The site on this Rothia Tat pathway signal sequence domain protein poses a mixed chemical problem. Its largely helical surface sets hydrophobic side chains among arginines, lysine and polar amides, so a binder has to cover nonpolar patches while accommodating the charged and hydrogen-bonding groups beside them. All structures and binding outcomes described here are computer predictions, and none has been measured.

Target sequence: MTELGTSRRRFLRAAAVGIPAAGALAVGSTLTAPAANAAQASSTPSNQNQNPEAQGAATNAQYLSEKAKNFHILLDMYKQAGDAVDATQLTQEAQRIRGAADESNSPFPSRPVSWAGVQLERDRMQLAAKINYAAMRAEELADERTRAGGGVPQGRDAVRQAAQRRVIYRVLSSASRDTDALVTKLENLAKGR

Starting 63-residue minibinder: EDFFARTFFFLIPAEEAERFEALLRRLAPDTDRYFLSFRDRDGRRYYALFNDDGDLVLILAVA

A model of the two together, with the target as the first chain:
Amino acid sequence: MTELGTSRRRFLRAAAVGIPAAGALAVGSTLTAPAANAAQASSTPSNQNQNPEAQGAATNAQYLSEKAKNFHILLDMYKQAGDAVDATQLTQEAQRIRGAADESNSPFPSRPVSWAGVQLERDRMQLAAKINYAAMRAEELADERTRAGGGVPQGRDAVRQAAQRRVIYRVLSSASRDTDALVTKLENLAKGR
Amino acid sequence: EDFFARTFFFLIPAEEAERFEALLRRLAPDTDRYFLSFRDRDGRRYYALFNDDGDLVLILAVA
Repeated sequence: MTELGTSRRRFLRAAAVGIPAAGALAVGSTLTAPAANAAQASSTPSNQNQNPEAQGAATNAQYLSEKAKNFHILLDMYKQAGDAVDATQLTQEAQRIRGAADESNSPFPSRPVSWAGVQLERDRMQLAAKINYAAMRAEELADERTRAGGGVPQGRDAVRQAAQRRVIYRVLSSASRDTDALVTKLENLAKGR
Repeated sequence: EDFFARTFFFLIPAEEAERFEALLRRLAPDTDRYFLSFRDRDGRRYYALFNDDGDLVLILAVA
């Protein structure tokens, strides 16, 4: 008997079981941080910080705020390029988005230890997924245009490319809003909110 | 609606990772979803599904 033959239904049932909701807590920085927390704890400045979680959140907010500025520039460049671009332009766009995705794969410089901080690390992981997805789609589109000869698309190819670029832009816009919201949440945590 | 536009976030055991990856890769085209696999800088692997509108529907983190 192949229990894997029902994997789709079993996967959906596993997602509906409440125990992974506790795993959602465990997927936060707790699982990412057990060994890193031990290392961070040994390197944490002692006795000088009366509010170390707030200070860590401020560090993370400043870090992410700088990334947000670069991400807004990337989003503006993507928007202004238009839809009817050749393979060279698509490749350059994909490289810029891939760079942002690679940066988004970095955990926060200061690892959170509270429930609120764990929720923010979950938000960071979801943001990284969006940017990595946009990079994957942009790379696939560039490869497709290259295989088609590299020139500006026409006819049905132009319609298809415009539709795919619209999806990529939507994901990048969503990621930009998520980045800004996450900075705000980190700033609030830094203030004890 | 906005309330039901949630992203499901799960931790999966490392020994289940190949099984979930194969499932998601097979499920994605059948449900008009897009599969993504990526790794963060610490080496933790993630699997994600996106819908046709580009919304993140599901993310799995490998323990």

In the starting model, the binder's strands lay Phe9, Tyr34, Leu36, Phe38, Tyr46 and Phe50 against the helical stretch from target Arg122 to Arg137. A binder loop containing Arg41 meets the target loop around Ser106, and the binder's helix rests near target Arg8 and Phe11. Each variant carries replacements in the binder and is compared with the working design, the best one up to that point.

In the Asp40Glu/Asp53Ala variant, recognition of the target is predicted to be far poorer, and no reliable pose emerges. Asp40, in the second strand, lies against target Asn105, while loop residue Asp53 hydrogen-bonds to target Arg170 through backbone. Lengthening one acidic side chain and removing the other could each disturb these polar contacts, but their effects cannot be separated.

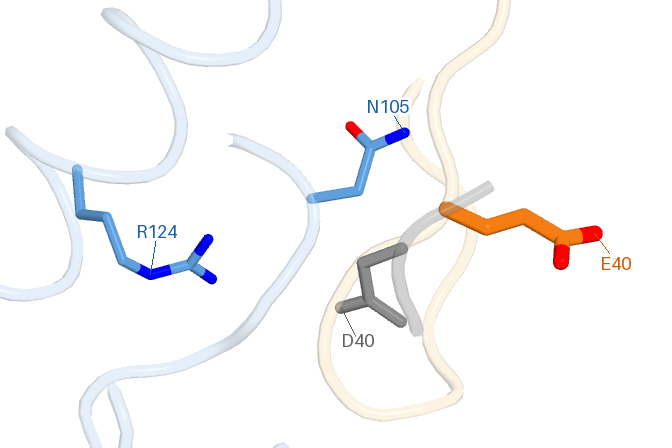
Asp40Glu near target Asn105 and Arg124, with the variant laid onto the earlier pose; the old side chain is gray, the new one orange and target residues blue. Only one of the repeated predictions is pictured each time, with dashes for its possible hydrogen bonds; some don't hold up in repeat predictions, and the text doesn't count them.

The Leu36His variant is predicted to show much weaker binding than the working design. Leu36 extends from the second strand into a patch formed by target Ala129, Asn132, Tyr133 and Met136, and with histidine the binder cannot be placed with confidence. A polar imidazole probably suits this mostly nonpolar patch poorly.

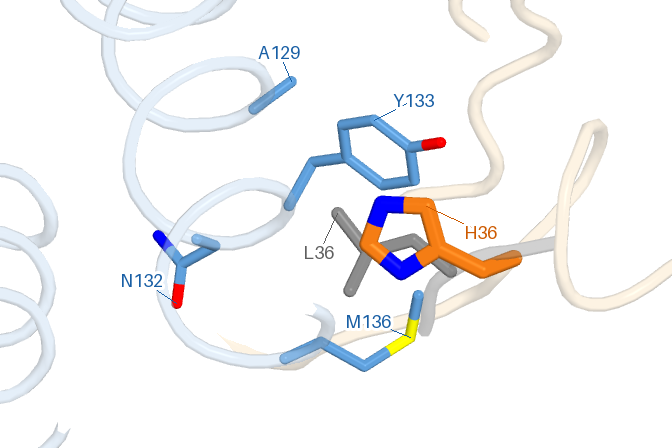
Leu36His, laid onto the earlier pose, with target Ala129, Asn132, Tyr133 and Met136.

With Phe9Leu/Arg44Gln, predicted affinity falls sharply and the complex becomes uncertain. Phe9, in the first strand, covers target Arg122, Met125 and Gln126, whereas Arg44 in the third has no consistent partner. Loss of the broad aromatic face is the likelier cause, although neither replacement is tested alone.

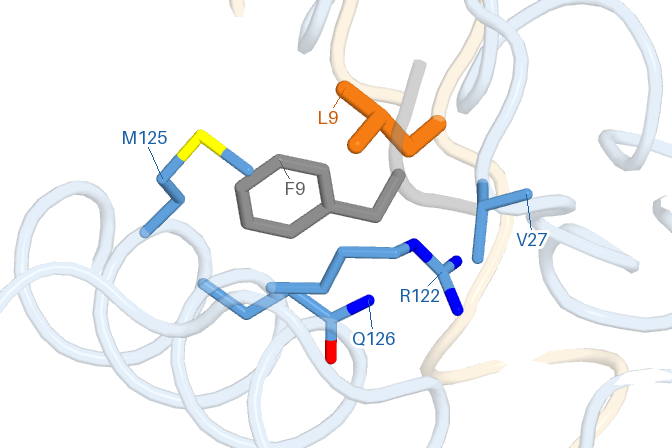
Phe9Leu with target Val27, Arg122, Met125 and Gln126.

For Leu27Lys/Arg41His/Gly54Met, modelled recognition is much worse, again without a dependable pose. Helix residue Leu27 rests on target Arg8, where lysine could introduce repulsion. Arg41 pairs its backbone with target Asn105 and hydrogen-bonds to Ser106, and loop residue Gly54 only grazes target Tyr133 and Val171. Any of the replacements could be responsible, and the starting sequence remains the working design.

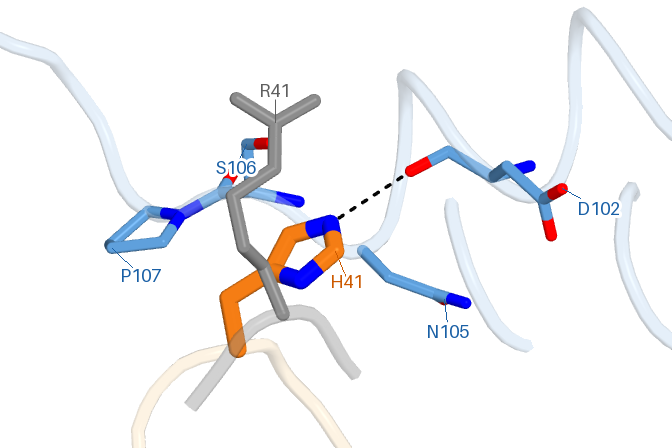
Arg41His with target Asp102, Asn105, Ser106 and Pro107.

The Phe38Tyr/Asp52Glu variant is expected to bind more strongly and becomes the working design. In the second strand, Tyr38 keeps phenylalanine's contact with target Ala129 and Asn132, gives up Ala128, and adds a hydrogen bond to the Ala129 backbone. Loop residue 52 stays peripheral, brushing target Leu4 and Val167 instead of Val167 and Arg170. The new hydrogen bond is a plausible source of the gain, but it is not isolated, and the pose also moves. Binder Tyr34 loosens from target Tyr133, while binder Arg33 gains a backbone hydrogen bond to that residue and approaches the like-charged target Arg137.

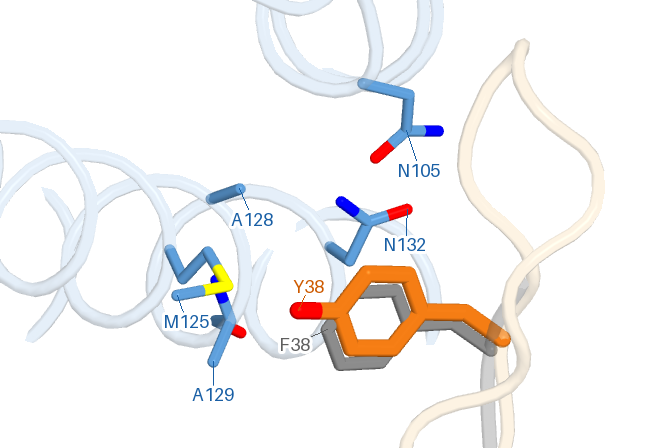
Phe38Tyr with target Asn105, Met125, Ala128, Ala129 and Asn132.

In the event of Phe4Thr/Phe20Tyr/Tyr46His, computed affinity drops steeply. At loop position 4, threonine loses phenylalanine's contact with target Leu12. In the helix, Tyr20 retains only Ile19 of the target's Gly18, Ile19 and Pro20, and in the third strand His46 scarcely reaches target Met125, which tyrosine covered. Each replacement is more polar and accompanies thinner packing in a shifted pose, so the cost may be shared.

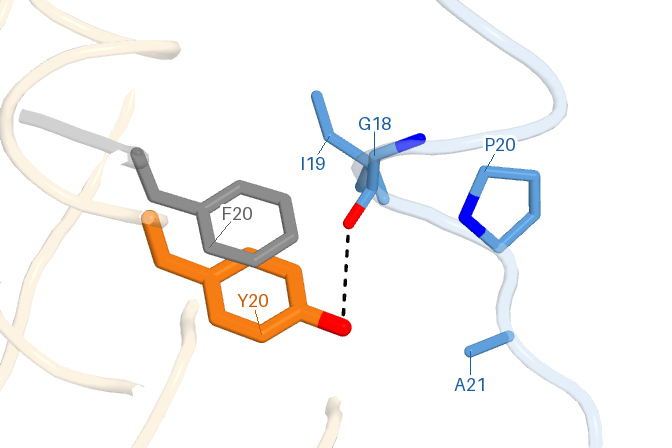
Phe20Tyr with target Gly18, Ile19, Pro20 and Ala21.

In the Leu24Phe/Phe50Leu variant, predicted recognition is far poorer, with no well-defined complex. Helix residue Leu24 has no stable target contact in the working design, while Phe50 in the third strand lies on target Lys130 and Tyr133. Leucine may cover those side chains less well than a flat ring, though added bulk at position 24 could also disturb the binder.

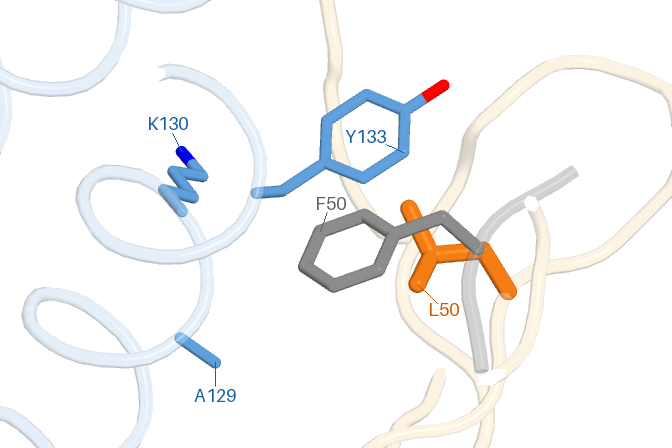
Phe50Leu with target Ala129, Lys130 and Tyr133.

Leu11Met/Phe50Lys should likewise bind much more weakly according to the model, which finds no convincing pose. Leu11, in the first strand, only skims target Ala22 and Gly23. Lysine at 50 removes the ring and would bring a positive charge near target Lys130. Both variants lacking Phe50 fare badly, which suggests that the ring matters, although each carries a second replacement.

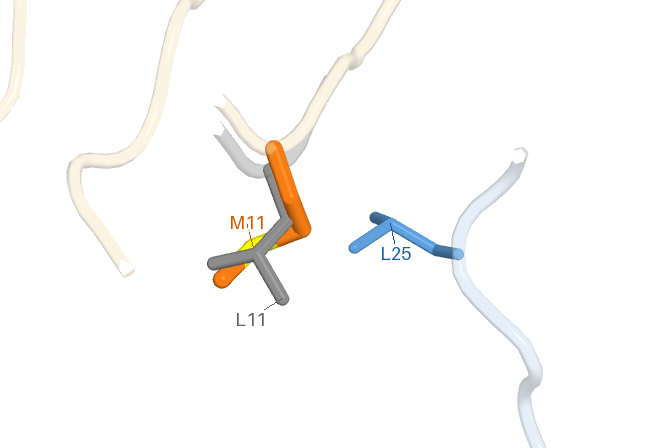
Leu11Met near target Leu25, with the variant laid onto the earlier pose.

With Pro29Arg, affinity is predicted to decrease. Pro29, in the helix, lightly touches target Ser7 and Arg10, and arginine finds no lasting partner. As the pose shifts, binder Tyr34 settles on target Tyr133 and Arg137, and binder Arg33 loses its hydrogen bond. Proline's rigidity may be useful, or a cation near target Arg10 unwelcome, but the contacts do not settle the matter.

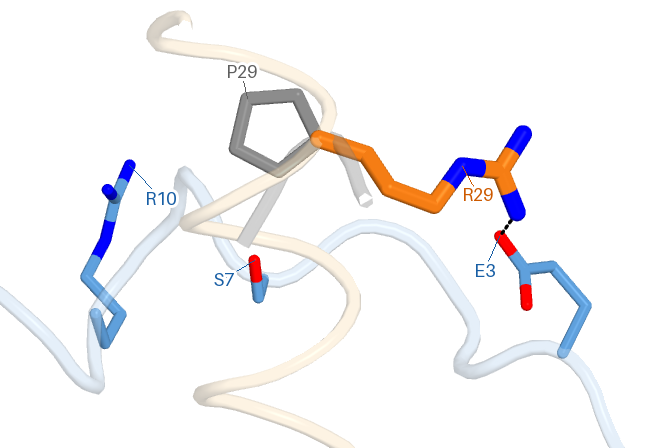
Pro29Arg with target Glu3, Ser7 and Arg10.

In the Arg41Gly variant, computed recognition is poorer. Glycine preserves the backbone pairing with target Asn105 but loses the packing on Asn105 and Ser106 and the hydrogen bond to Ser106. Binder Ile59 also slips off target Gln126. The arginine side chain therefore appears to contribute beyond what the main chain provides.

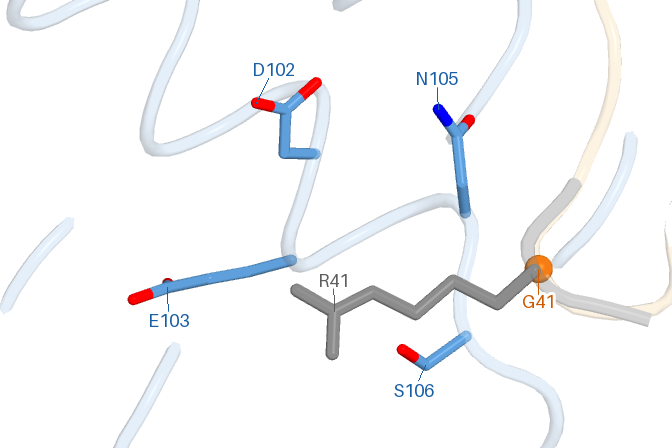
Arg41Gly with target Asp102, Glu103, Asn105 and Ser106.

The Phe4Tyr/Phe9Trp/Leu36Ile variant is expected to bind more weakly than the working design. Tyr4 loses target Leu12, Trp9 keeps target Arg122 but trades Met125 for Val27, and Ile36 no longer reaches target Ala129. A new salt bridge between binder Asp40 and target Arg124 in the shifted pose does not make up the difference. Even conservative replacements seem to alter the fit here, though their individual costs are unknown.

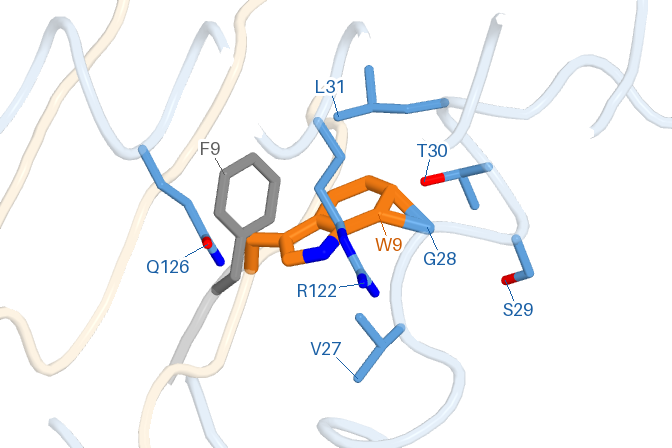
Phe9Trp with target Val27, Gly28, Ser29, Thr30, Leu31, Arg122 and Gln126.

On introducing Arg33Leu/Tyr34Trp/Asp42Leu, predicted affinity increases, and this variant becomes the working design. In the second strand, Tyr34 had only marginal contact with target Tyr133, whereas Trp34 spreads over Tyr133, Met136 and Arg137 in an adjusted pose. Leucine at loop position 33 forfeits the backbone hydrogen bond but removes a positive charge near target Arg137, and it grazes target Leu12. Leu42 rests on target Pro107 as aspartate did, now with a nonpolar side chain. Wider aromatic coverage and reduced repulsion are both reasonable explanations, and no single replacement can be credited.

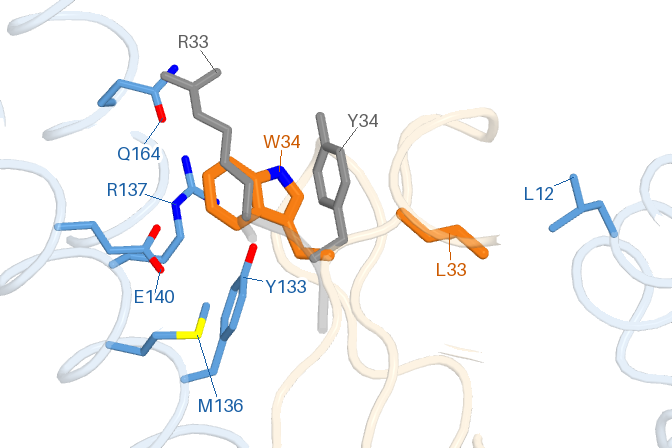
Arg33Leu and Tyr34Trp with target Leu12, Tyr133, Met136, Arg137, Glu140 and Gln164, the old binder laid onto the new pose.

When Arg41Gly is made in this new background, modelled recognition is again poorer. The backbone bond to target Asn105 survives, but packing on Asn105 and Ser106 disappears and the pose moves. Arg41 has no hydrogen bond to Ser106 in this working design, so the repeated loss suggests that its packing, or its restraint of the loop, has value of its own.

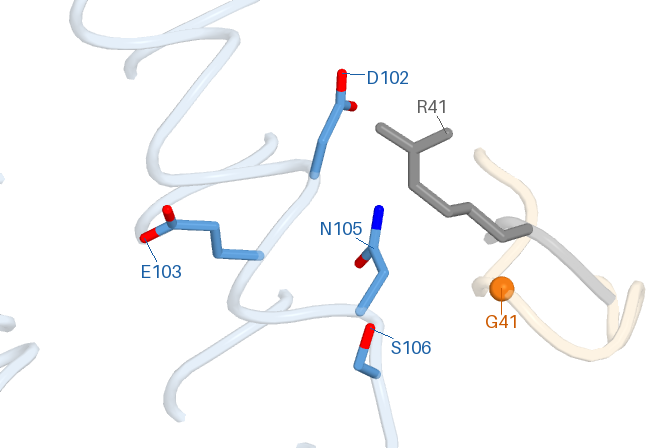
Arg41Gly in the new background, with target Asp102, Glu103, Asn105 and Ser106.

The Leu11Tyr variant is predicted to show stronger binding and is carried forward as the working design. Leu11 by now has no persistent target contact, while the longer tyrosine reaches target Leu31. The pose adjusts so that binder Phe4 meets target Leu12, binder Phe9 meets target Gln126, and binder Thr31 meets target Phe11. The gain belongs to this one replacement and probably reflects both the direct contact and better seating elsewhere.

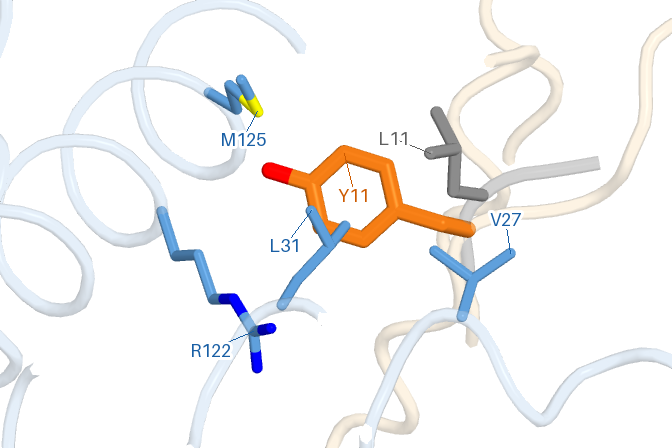
Leu11Tyr with target Val27, Leu31, Arg122 and Met125.

In the event of Gly54Glu, computed affinity decreases greatly. Gly54 sits just within reach of target Tyr133, Val167 and Val171, and glutamate makes no sustained contact. The binder shifts and gains some packing elsewhere, but its Phe4 and Thr31 lose their partners and its Tyr38 loses the hydrogen bond to target Ala129. Since the variant containing Met54 also fares badly, this loop may need glycine's small size or conformational freedom.

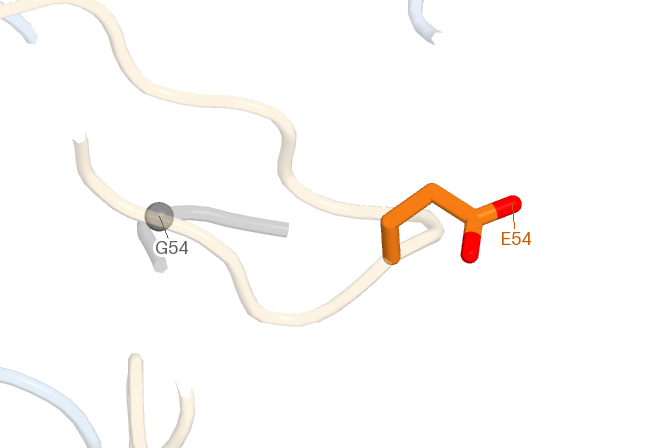
Gly54Glu, with the old binder laid onto the new pose and no target residue close enough to be drawn.

In the Ile59Leu variant, predicted recognition is essentially unchanged. Ile59, in the fourth strand, contacts target Gln126, and leucine extends this to Met125 and Ala129, while binder Phe9 loses Gln126. The packing appears to be redistributed without net benefit, and the working design keeps isoleucine.

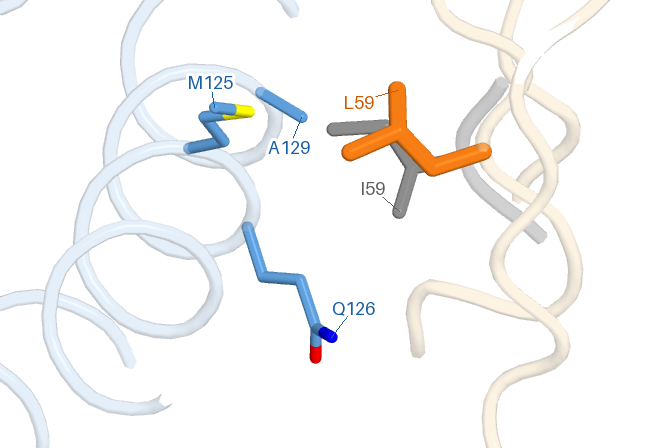
Ile59Leu with target Met125, Gln126 and Ala129.

The Leu56Val variant is expected to bind far more weakly. Loop residue Leu56 spans target Gln126, Ala129 and Lys130, but the shorter valine hardly reaches Gln126. In the displaced pose, binder Phe9 also loses that residue, and binder Asp53 loses its backbone hydrogen bond to target Arg170. Salt bridges form from binder Glu52 to target Arg137 and from Asp53 to Arg170, yet they apparently cannot replace the leucine's packing.

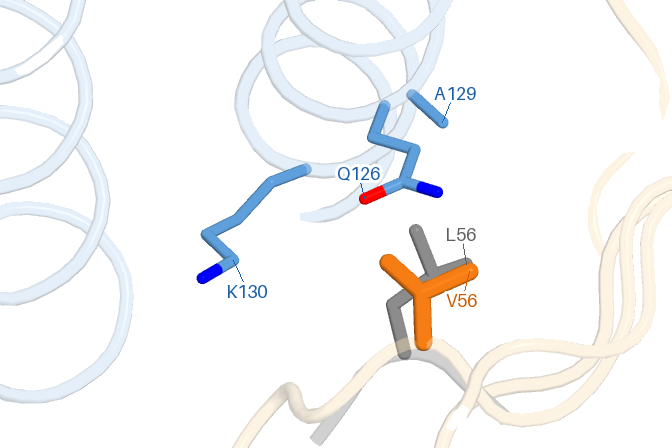
Leu56Val with target Gln126, Ala129 and Lys130.

The best design overall combines Leu11Tyr/Arg33Leu/Tyr34Trp/Phe38Tyr/Asp42Leu/Asp52Glu. It is predicted to bind far better than the starting design, and its interface is modelled with confidence.

Final sequence: EDFFARTFFFYIPAEEAERFEALLRRLAPDTDLWFLSYRDRLGRRYYALFNEDGDLVLILAVA

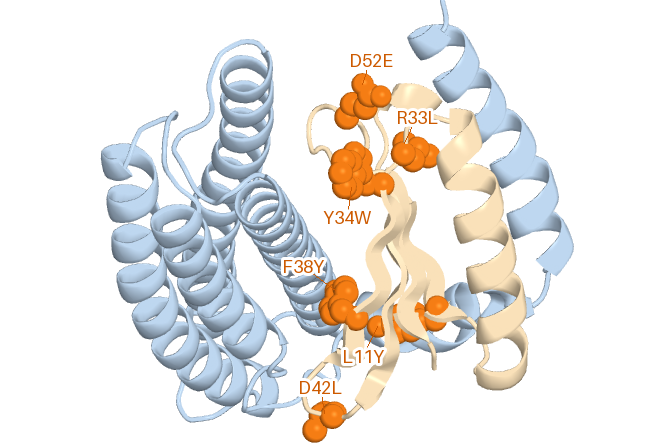
The final complex, with the target in pale blue, the binder in pale orange and side chains that differ from the start as orange spheres.

For this target, the predictions favor close nonpolar coverage of the helical stretch from Arg122 to Arg137. Single replacements support leucine at binder positions 36 and 56, on either side of target Ala129, and show that position 59 accepts isoleucine or leucine. Evidence from combined replacements points to rings at Phe9, Trp34, Tyr46 and Phe50, and to Tyr38, which adds a hydrogen bond to the target backbone. Toward the edges, the models prefer Tyr11 reaching target Leu31, Arg41 against target Asn105 and Ser106, and retention of Pro29 and Gly54.

The predictions disfavor shortening the central hydrophobic side chains or making them polar, stripping the side chain from position 41, and adding one at position 54. Positive charge near the target's arginines and lysine is also suspect, though less firmly, and new salt bridges do not rescue the variants that gain them while losing packing.